A minibinder against the acyl-coenzyme A thioesterase THEM4

The binder covered a largely nonpolar helix of bacterial THEM4, the exposed edge of a neighboring strand, and the loops around them. The effects described here came from computed structures and interface assessments, not from experiments.

Target sequence: MAGPEDVLNGGIIATIIDCHSICTAIADAYRRENREINTKPFIWYVTASLKIDYLRPTPIAELVTLRSRIKEVKGKKTIVLCSLYSGDEERVKAEVVAVRVPVDMWYKG

Starting binder sequence: QDKPVEIKVYDSSGKLVAVIIISLDEDGEMTMKMRPYDASQRELEKVAALFFEINLLFLAARSDEEEYELEDDDFYIKAERI

Here is the predicted structure of the unmutated complex.
């Protein structure tokens, strides 16, 4: 019997997928504007939805690899596909909808 | 921006807990590899709580000559382009 101590918690997985996918959307927006990352005016996205399919358990002690890519950009909405691997096996599959927001929504201007 | 960023996470005693490598390719695909080093699930839960900040370090690490740091009650985190 595999206990929760032997596998990476699903909440941990959701957190890293969410953050990684938002980071991917941010980087993509800078690239589309032909700008270096982290230059002003800053670009920020928030998560609108997170759909996660937990296909197989993810062992806690092994290397975890996330790969994410842009599926679609339409207006302020970006769809990111993210897969989590352990070994050479896809363990988790996600689709994340990221929405570009004005930076002053999160920081006073 | 082609070179990966290596992020090392140390606990308060100086023990290496995890190494995270984030890279971005020409097609916009982002890859993150996280290797734990004798880390409990509890420790990894605490690291995951900082993932927003960890990704900010990746975004901020624009110079080959600089290290970027984050310090928290539980962890000391260093990032550099490799």
């Amino acid at each position: 019997m595999a206990g929760p101590e032997d596998v990476l918690n699903g909440g941990i997985i959701a957190t890293i997928i969410d953050c990684h996918s938002i980071c991917t959307a941010i980087a993509d927006a800078y690239r589309r504007e032909n700008r270096e990352i982290n230059t002003k005016p800053f670009i920020w996205y928030v998560t609108a939805s997170l759909k996660i399919d937990y296909l197989r358990p993810t062992p806690i002690a092994e290397l975890v690899t996330l790969r994410s890519r842009i599926k679609e950009v339409k207006g302020k909405k970006t769809i990111v596909l993210c897969s989590l691997y352990s070994g050479d096996e896809e363990r988790v599959k996600a689709e994340v909808v990221a929405v570009r927001v004005p930076v002053d929504m999160w920081y006073k201007g | 921006q082609d070179k990966p960023v290596e992020i090392k996470v140390y606990d308060s005693s100086g023990k290496l807990v995890a190494v995270i490598i984030i890279s971005l390719d020409e097609d916009g695909e982002m890859t993150m590899k996280m290797r734990p080093y004798d880390a409990s699930q509890r420790e990894l839960e605490k690291v995951a709580a900082l993932f927003f900040e960890i990704n900010l370090l990746f975004l901020a690490a624009r110079s080959d000559e600089e290290e970027y740091e984050l310090e928290d009650d539980d962890f000391y985190i260093k990032a550099e382009r490799i």

The binder's third strand paired with target Val64, Leu66 and Ser68, while its helix lay along the target helix from Ile12 to Ile26. Each step altered the working design, the best binder so far, and was judged against it.

Step 1 was L24Q/T31A/Q41D. Binder Leu24 had rested on target Ala27, Thr31 had grazed the target strand, and Gln41 had hydrogen-bonded to the backbone of target Pro4, Val7 and Asn9. With these changes, predicted engagement was severely impaired. Asp41 lost those bonds, plausibly because a carboxylate cannot donate to backbone carbonyls, and Gln24 made only glancing contact.

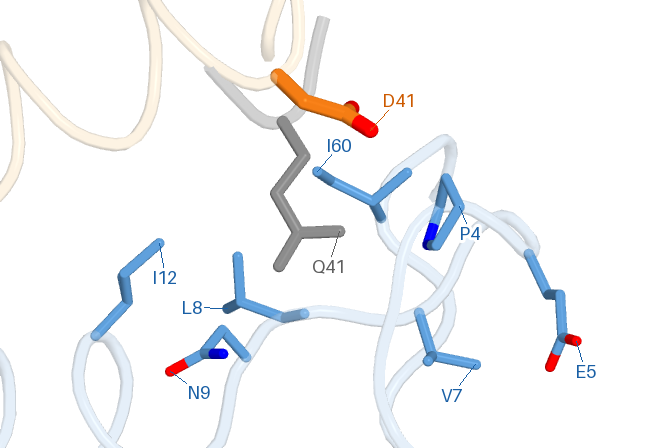
Q41D beside target Pro4, Val7, Asn9 and Ile60, with the old side chain gray, the new one orange and target residues blue. Throughout, dashed lines are the polar contacts of just the one model drawn; only those that persist from model to model count as bonds in the text.

Step 2 was Q1M/P36V/F52S. Binder Gln1 had no steady contact, Pro36 had met target Ala61 and Glu62, and Phe52 had met target Trp44. The variant was predicted to bind about equally well. Val36 and Ser52 scarcely reached the target, but added packing along the paired strands may have compensated.

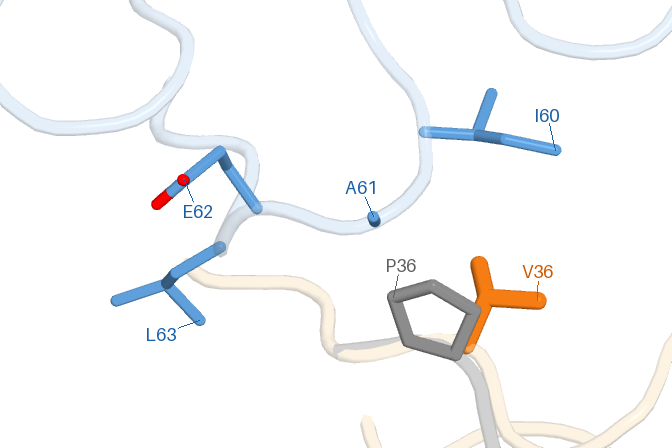
P36V near target Ile60, Ala61 and Glu62.

Step 3, Q1H/M30L/F52M, revisited binder Gln1 and Phe52 and replaced Met30, which had packed against target His20, Cys23 and Thr24. Modelled binding was essentially unaffected. Leu30 kept that packing, and Met52 reached target Cys19, Ile22 and Trp44, apparently an even exchange of hydrophobic side chains.

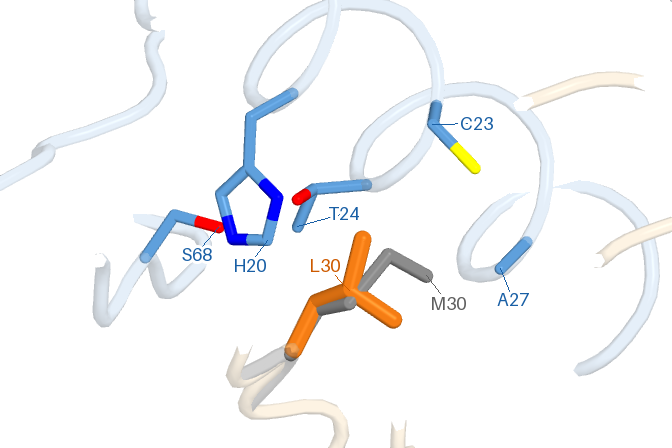
M30L against target His20, Cys23 and Thr24.

Step 4 was F51M/N55H/L56Q, all in the binder helix. Phe51 had covered target Ile16 and Cys19, Asn55 had touched Cys19 and Cys23, and Leu56 had met Trp44. Predicted binding went up, and this became the working design. Met51 kept the same partners, Gln56 made little contact, and His55 packed against and hydrogen-bonded to target His20. That new bond was a plausible contributor, although no change was tested alone.

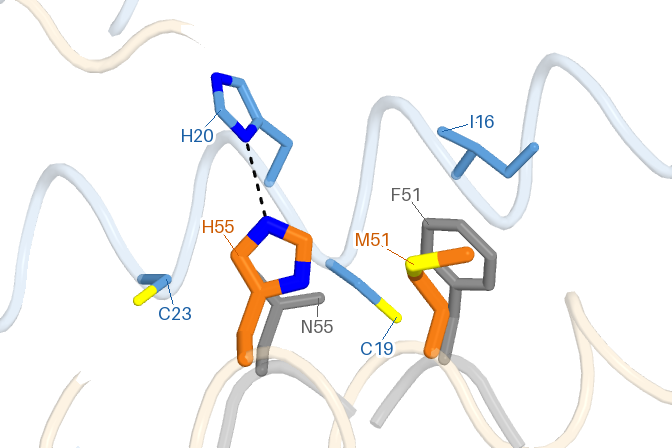
N55H and F51M facing target Ile16, Cys19, His20 and Cys23.

Step 5 was E29Y/Q41M/A48N. Binder Glu29 had formed a salt bridge with target Arg67, Gln41 had bonded to the backbone of target Val7 and Asn9, and Ala48 had touched target Thr15. The computed effect was unfavorable. Tyr29 and Met41 still packed but lost the polar links, while Asn48 sat among target Leu8, Ile12 and Ile16, probably poor surroundings for an amide.

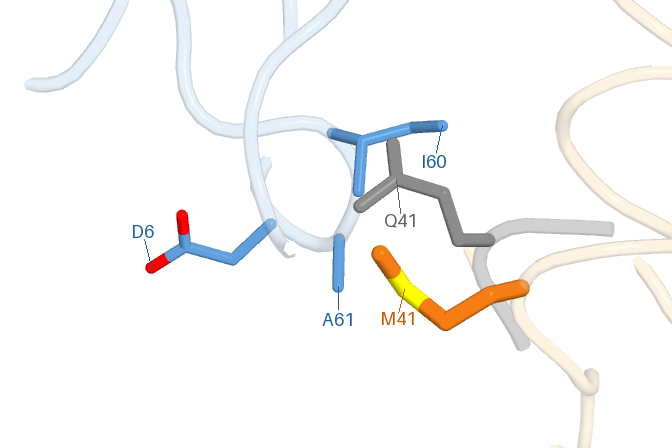
Q41M near target Asp6, Ile60 and Ala61, with the old binder laid onto the new pose.

Step 6, M30L/F52M/H55T, replaced binder Met30 on the target helix, Phe52 at target Trp44, and His55 at target His20. The combination hurt predicted binding. Thr55 touched only target Cys23. Since the other two changes had been tolerated in the starting design, losing the bond to His20 was the likeliest cause.

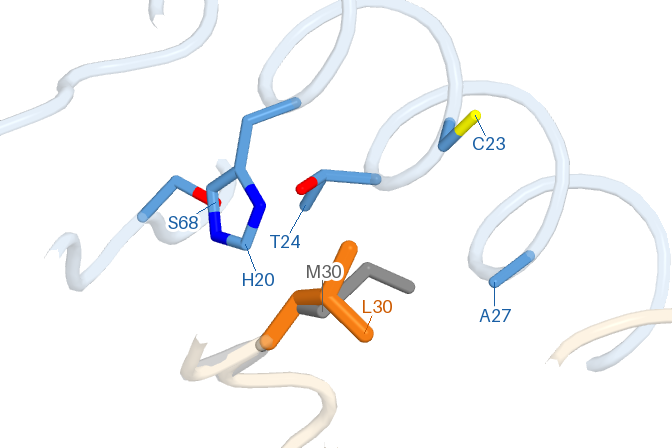
M30L beside target His20, Cys23, Thr24 and Ser68.

Step 7 was E29V/M34I/A60L. Binder Glu29 had paired with target Arg67, Met34 with target Val64, and Ala60 had brushed target Asn38. Engagement was expected to be preserved. Ile34 kept the backbone bond to Val64 and reached target Ile16. The salt bridge disappeared, but binder Thr31 now hydrogen-bonded to Arg67, perhaps making up for it.

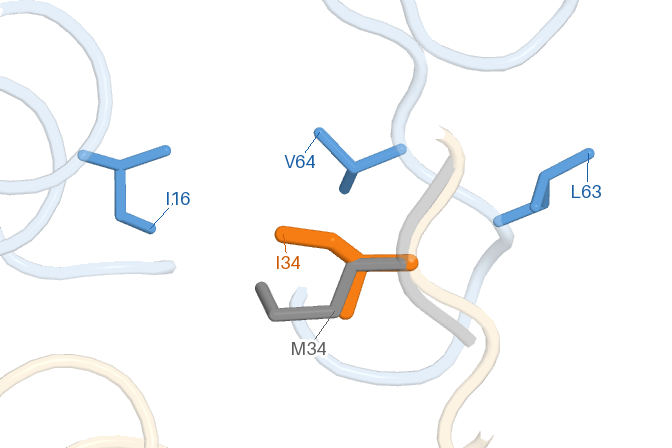
M34I near target Ile16, Leu63 and Val64.

Step 8 was E29A/A39G/R62F. Besides the Glu29 salt bridge, it involved binder Ala39, which had skimmed target Ile60, and Arg62, which had rested on target Ile37. This variant was a weaker binder in the model. Phe62 still met Ile37 and Gly39 lost contact. Ala29 left target Arg67 without a replacement partner, a possible source of the loss.

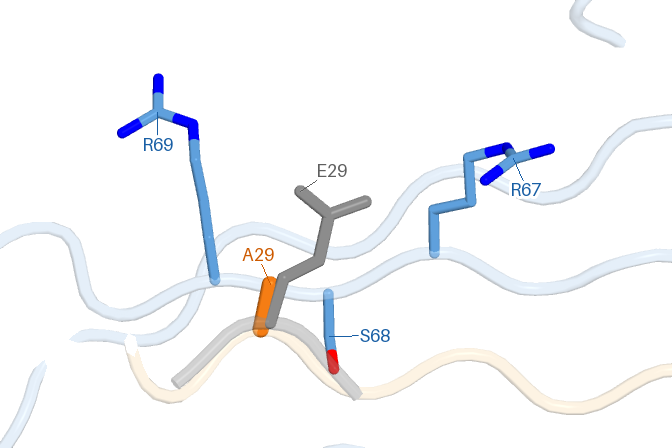
E29A beside target Arg67, Ser68 and Arg69.

Step 9 was Q41N/L59M/R62H. Binder Gln41 had bonded to the target's N-terminal loop, Leu59 had packed against target Cys23 and Ile37, and Arg62 also against Ile37. Predicted binding was better, and the variant became the working design. Asn41 kept the backbone bonds to target Val7 and Asn9 and added one to the Asn9 side chain. Met59 extended to target Ile26 and Asn38, while His62 lost contact. The shorter amide, the flexible methionine or both may have fitted more closely.

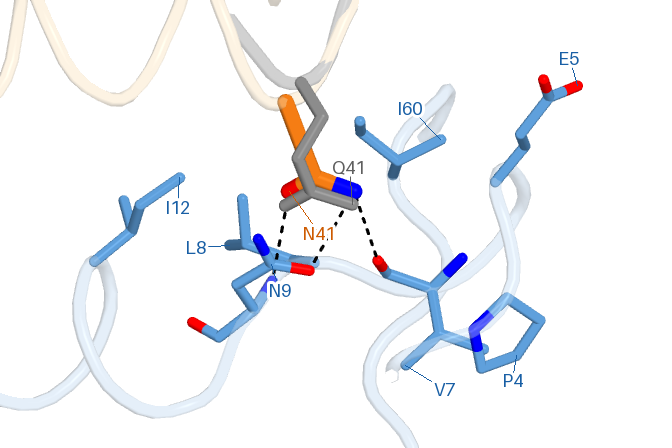
Q41N among target Val7, Asn9, Ile12 and Ile60.

Step 10 was E26N/E29A/T31E. Binder Glu26 had grazed target Arg31, Glu29 had held target Arg67, and Thr31 had lightly touched the target strand. Computed binding stayed about level. Glu31 took over the salt bridge and packed against target Thr65, suggesting that the acid could come from either strand position.

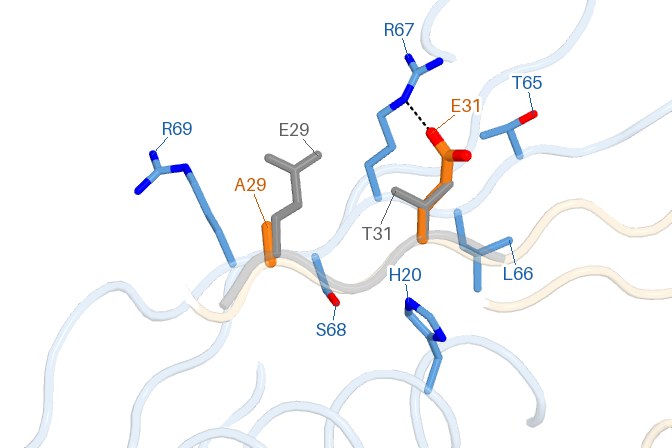
T31E and E29A along target Thr65, Arg67 and Arg69.

Step 11 was A48L/H55Q/M59F. Binder Ala48 had touched target Thr15, His55 had bonded to target His20, and Met59 had lain among target Cys23, Ile26, Ile37 and Asn38. The predicted effect was unfavorable. Leu48 found hydrophobic partners, but Gln55 lost His20 and Phe59 lost Asn38. Extra bulk apparently did not make up for those contacts.

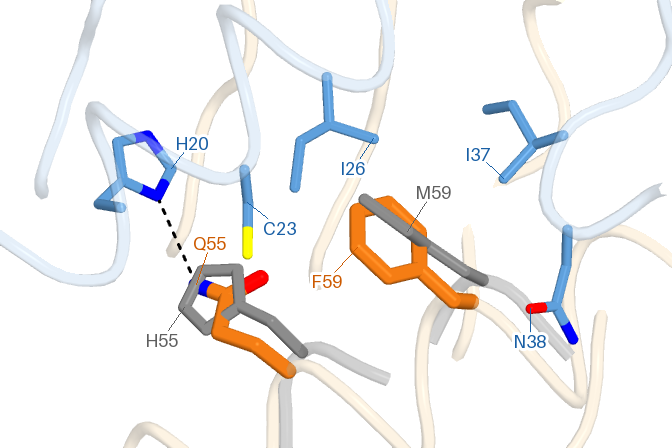
M59F and H55Q near target His20, Cys23, Ile26 and Ile37.

Step 12 was L24M/P36D/Q56N. Binder Leu24 had met target Ala27, Pro36 had met target Ala61, and Gln56 had brushed target Trp44. Together the changes hurt modelled binding. Met24 gained target Ile37, but Asp36 hardly touched the target, and binder Met32 and Met34 lost some packing. The contacts did not single out a cause.

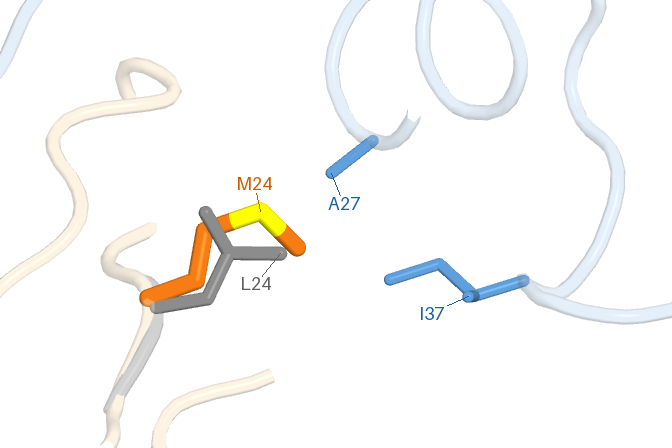
L24M near target Ala27 and Ile37.

Step 13 was M32F/N41L/Q56D. Binder Met32 had packed against target Ile16 and Leu66, Asn41 had bonded to target Val7 and Asn9, and Gln56 had been marginal. Predicted engagement was impaired. Phe32 traded Ile16 for target His20, and Asp56 made no steady contact. Leu41 retained only target Ile60, and its inability to hydrogen-bond through its side chain probably contributed.

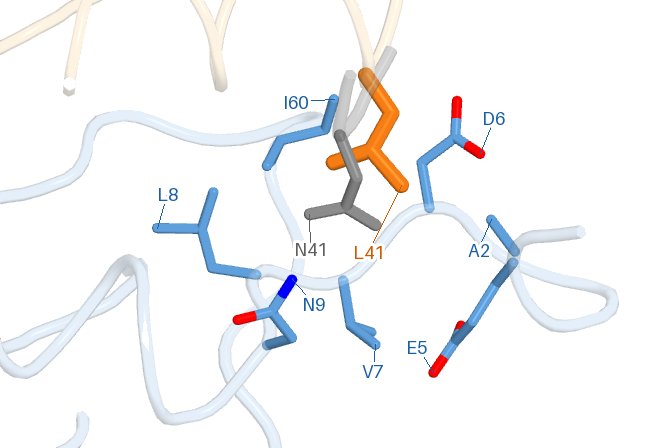
N41L near target Val7, Asn9 and Ile60.

Step 14 was T31E/R35T/P36N. Binder Thr31 had skimmed the target strand, Arg35 had lain on target Leu63, and Pro36 on target Ala61. The variant was computed to be about equally effective. Glu31 bridged to target Arg67 while binder Glu29 let go, seemingly another exchange. Thr35 lost most of its contact, and Asn36 bonded to the backbone of target Ile60.

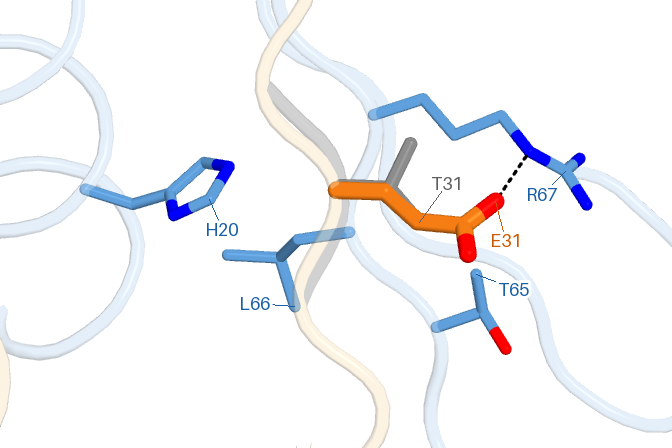
T31E beside target Thr65, Leu66 and Arg67.

Step 15 was M30L/T31I/H55N. Binder Met30 had paired with target Ser68 and, like His55, contacted target His20; Thr31 had made only light contact. Predicted binding was much worse. Asn55 lost His20, Leu30 lost its backbone bonds to Ser68, and Ile31 lay against target Arg67, whose salt bridge vanished. Leu30 had kept those bonds before, so the combination probably displaced the strand.

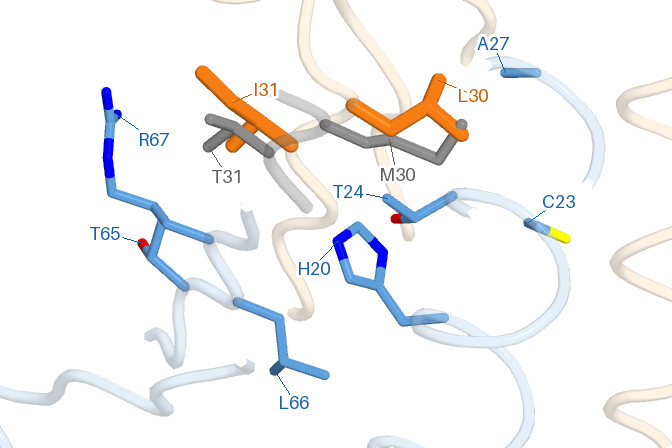
M30L and T31I near target His20, Cys23, Ala27 and Arg67.

Step 16 was M30I/L44I/M51F. Binder Met30 had packed against the target helix, Leu44 against target Leu8 and Ile60, and Met51 against target Ile16 and Cys19. Computed binding fell sharply. Ile30 and Phe51 kept the same partners, while Ile44 lost Leu8, binder Met32 and Met34 lost some packing, and Asn41 lost its bond to target Val7. These modest shifts did not fully explain so large a drop.

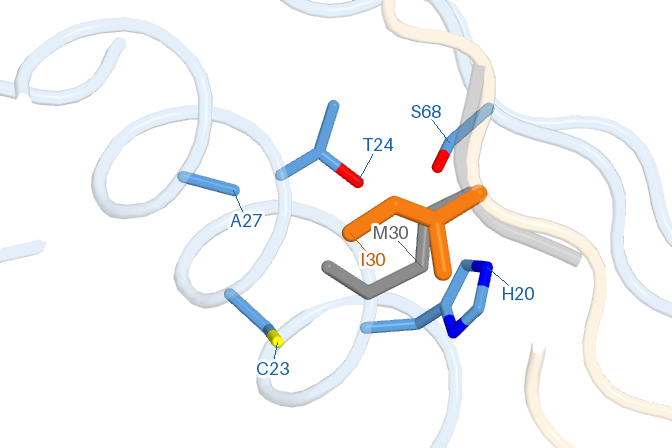
M30I against target His20, Cys23 and Thr24.

Step 17 was M32F/N41Y/M59H. Binder Met32 had met target Ile16 and Leu66, Asn41 had bonded to target Val7 and Asn9, and Met59 had reached target Ile26 and its neighbors. The predicted effect was strongly unfavorable. Phe32 added target His20, but Tyr41 packed without hydrogen-bonding and His59 lost Ile26. Lost loop bonds and a more polar residue in a nonpolar patch could both have contributed.

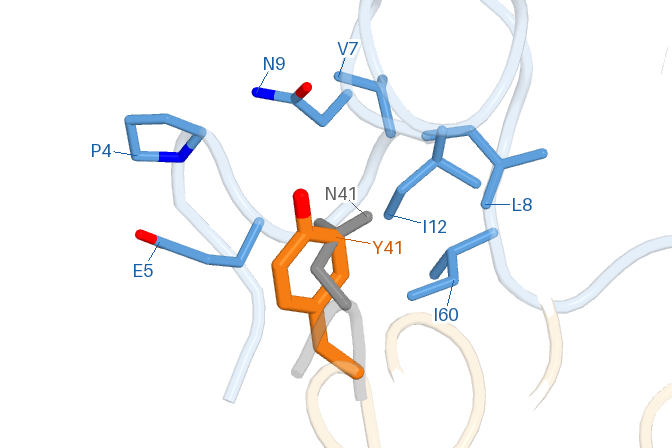
N41Y near target Val7, Asn9, Ile12 and Ile60.

The best design overall came from step 9 and carried Q41N/F51M/N55H/L56Q/L59M/R62H. It was predicted to bind better than the starting design, with a confidently modelled interface.

Final binder sequence: QDKPVEIKVYDSSGKLVAVIIISLDEDGEMTMKMRPYDASNRELEKVAALMFEIHQLFMAAHSDEEEYELEDDDFYIKAERI

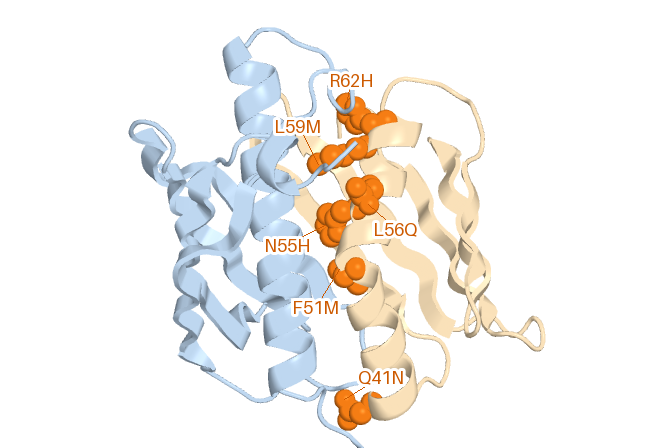
The final complex, with the target pale blue, the binder pale orange and side chains differing from the start as orange spheres.

The predictions favored a binder strand paired with target Val64, Leu66 and Ser68, with methionines at binder positions 30, 32 and 34 supplying nonpolar packing. Target Arg67 was best given a polar partner, such as glutamate at binder position 29 or 31. On the binder helix, they favored a side-chain amide at 41 for target Val7 and Asn9, histidine at 55 for target His20, and flexible hydrophobic residues at 51 and 59 for the surface running from target Ile16 and Cys19 to Ile26 and Ile37. Binder positions 36 and 52 tolerated some variety.

Every variant that gave up the amide at 41 or the histidine at 55 was predicted to bind worse. So were those that put larger residues at 48, phenylalanine at 32 or aromatic rings at 59, although changes always came in groups, so these cautions remain inferences. Overall, the predictions argued against trading well-placed hydrogen bonds for bulk.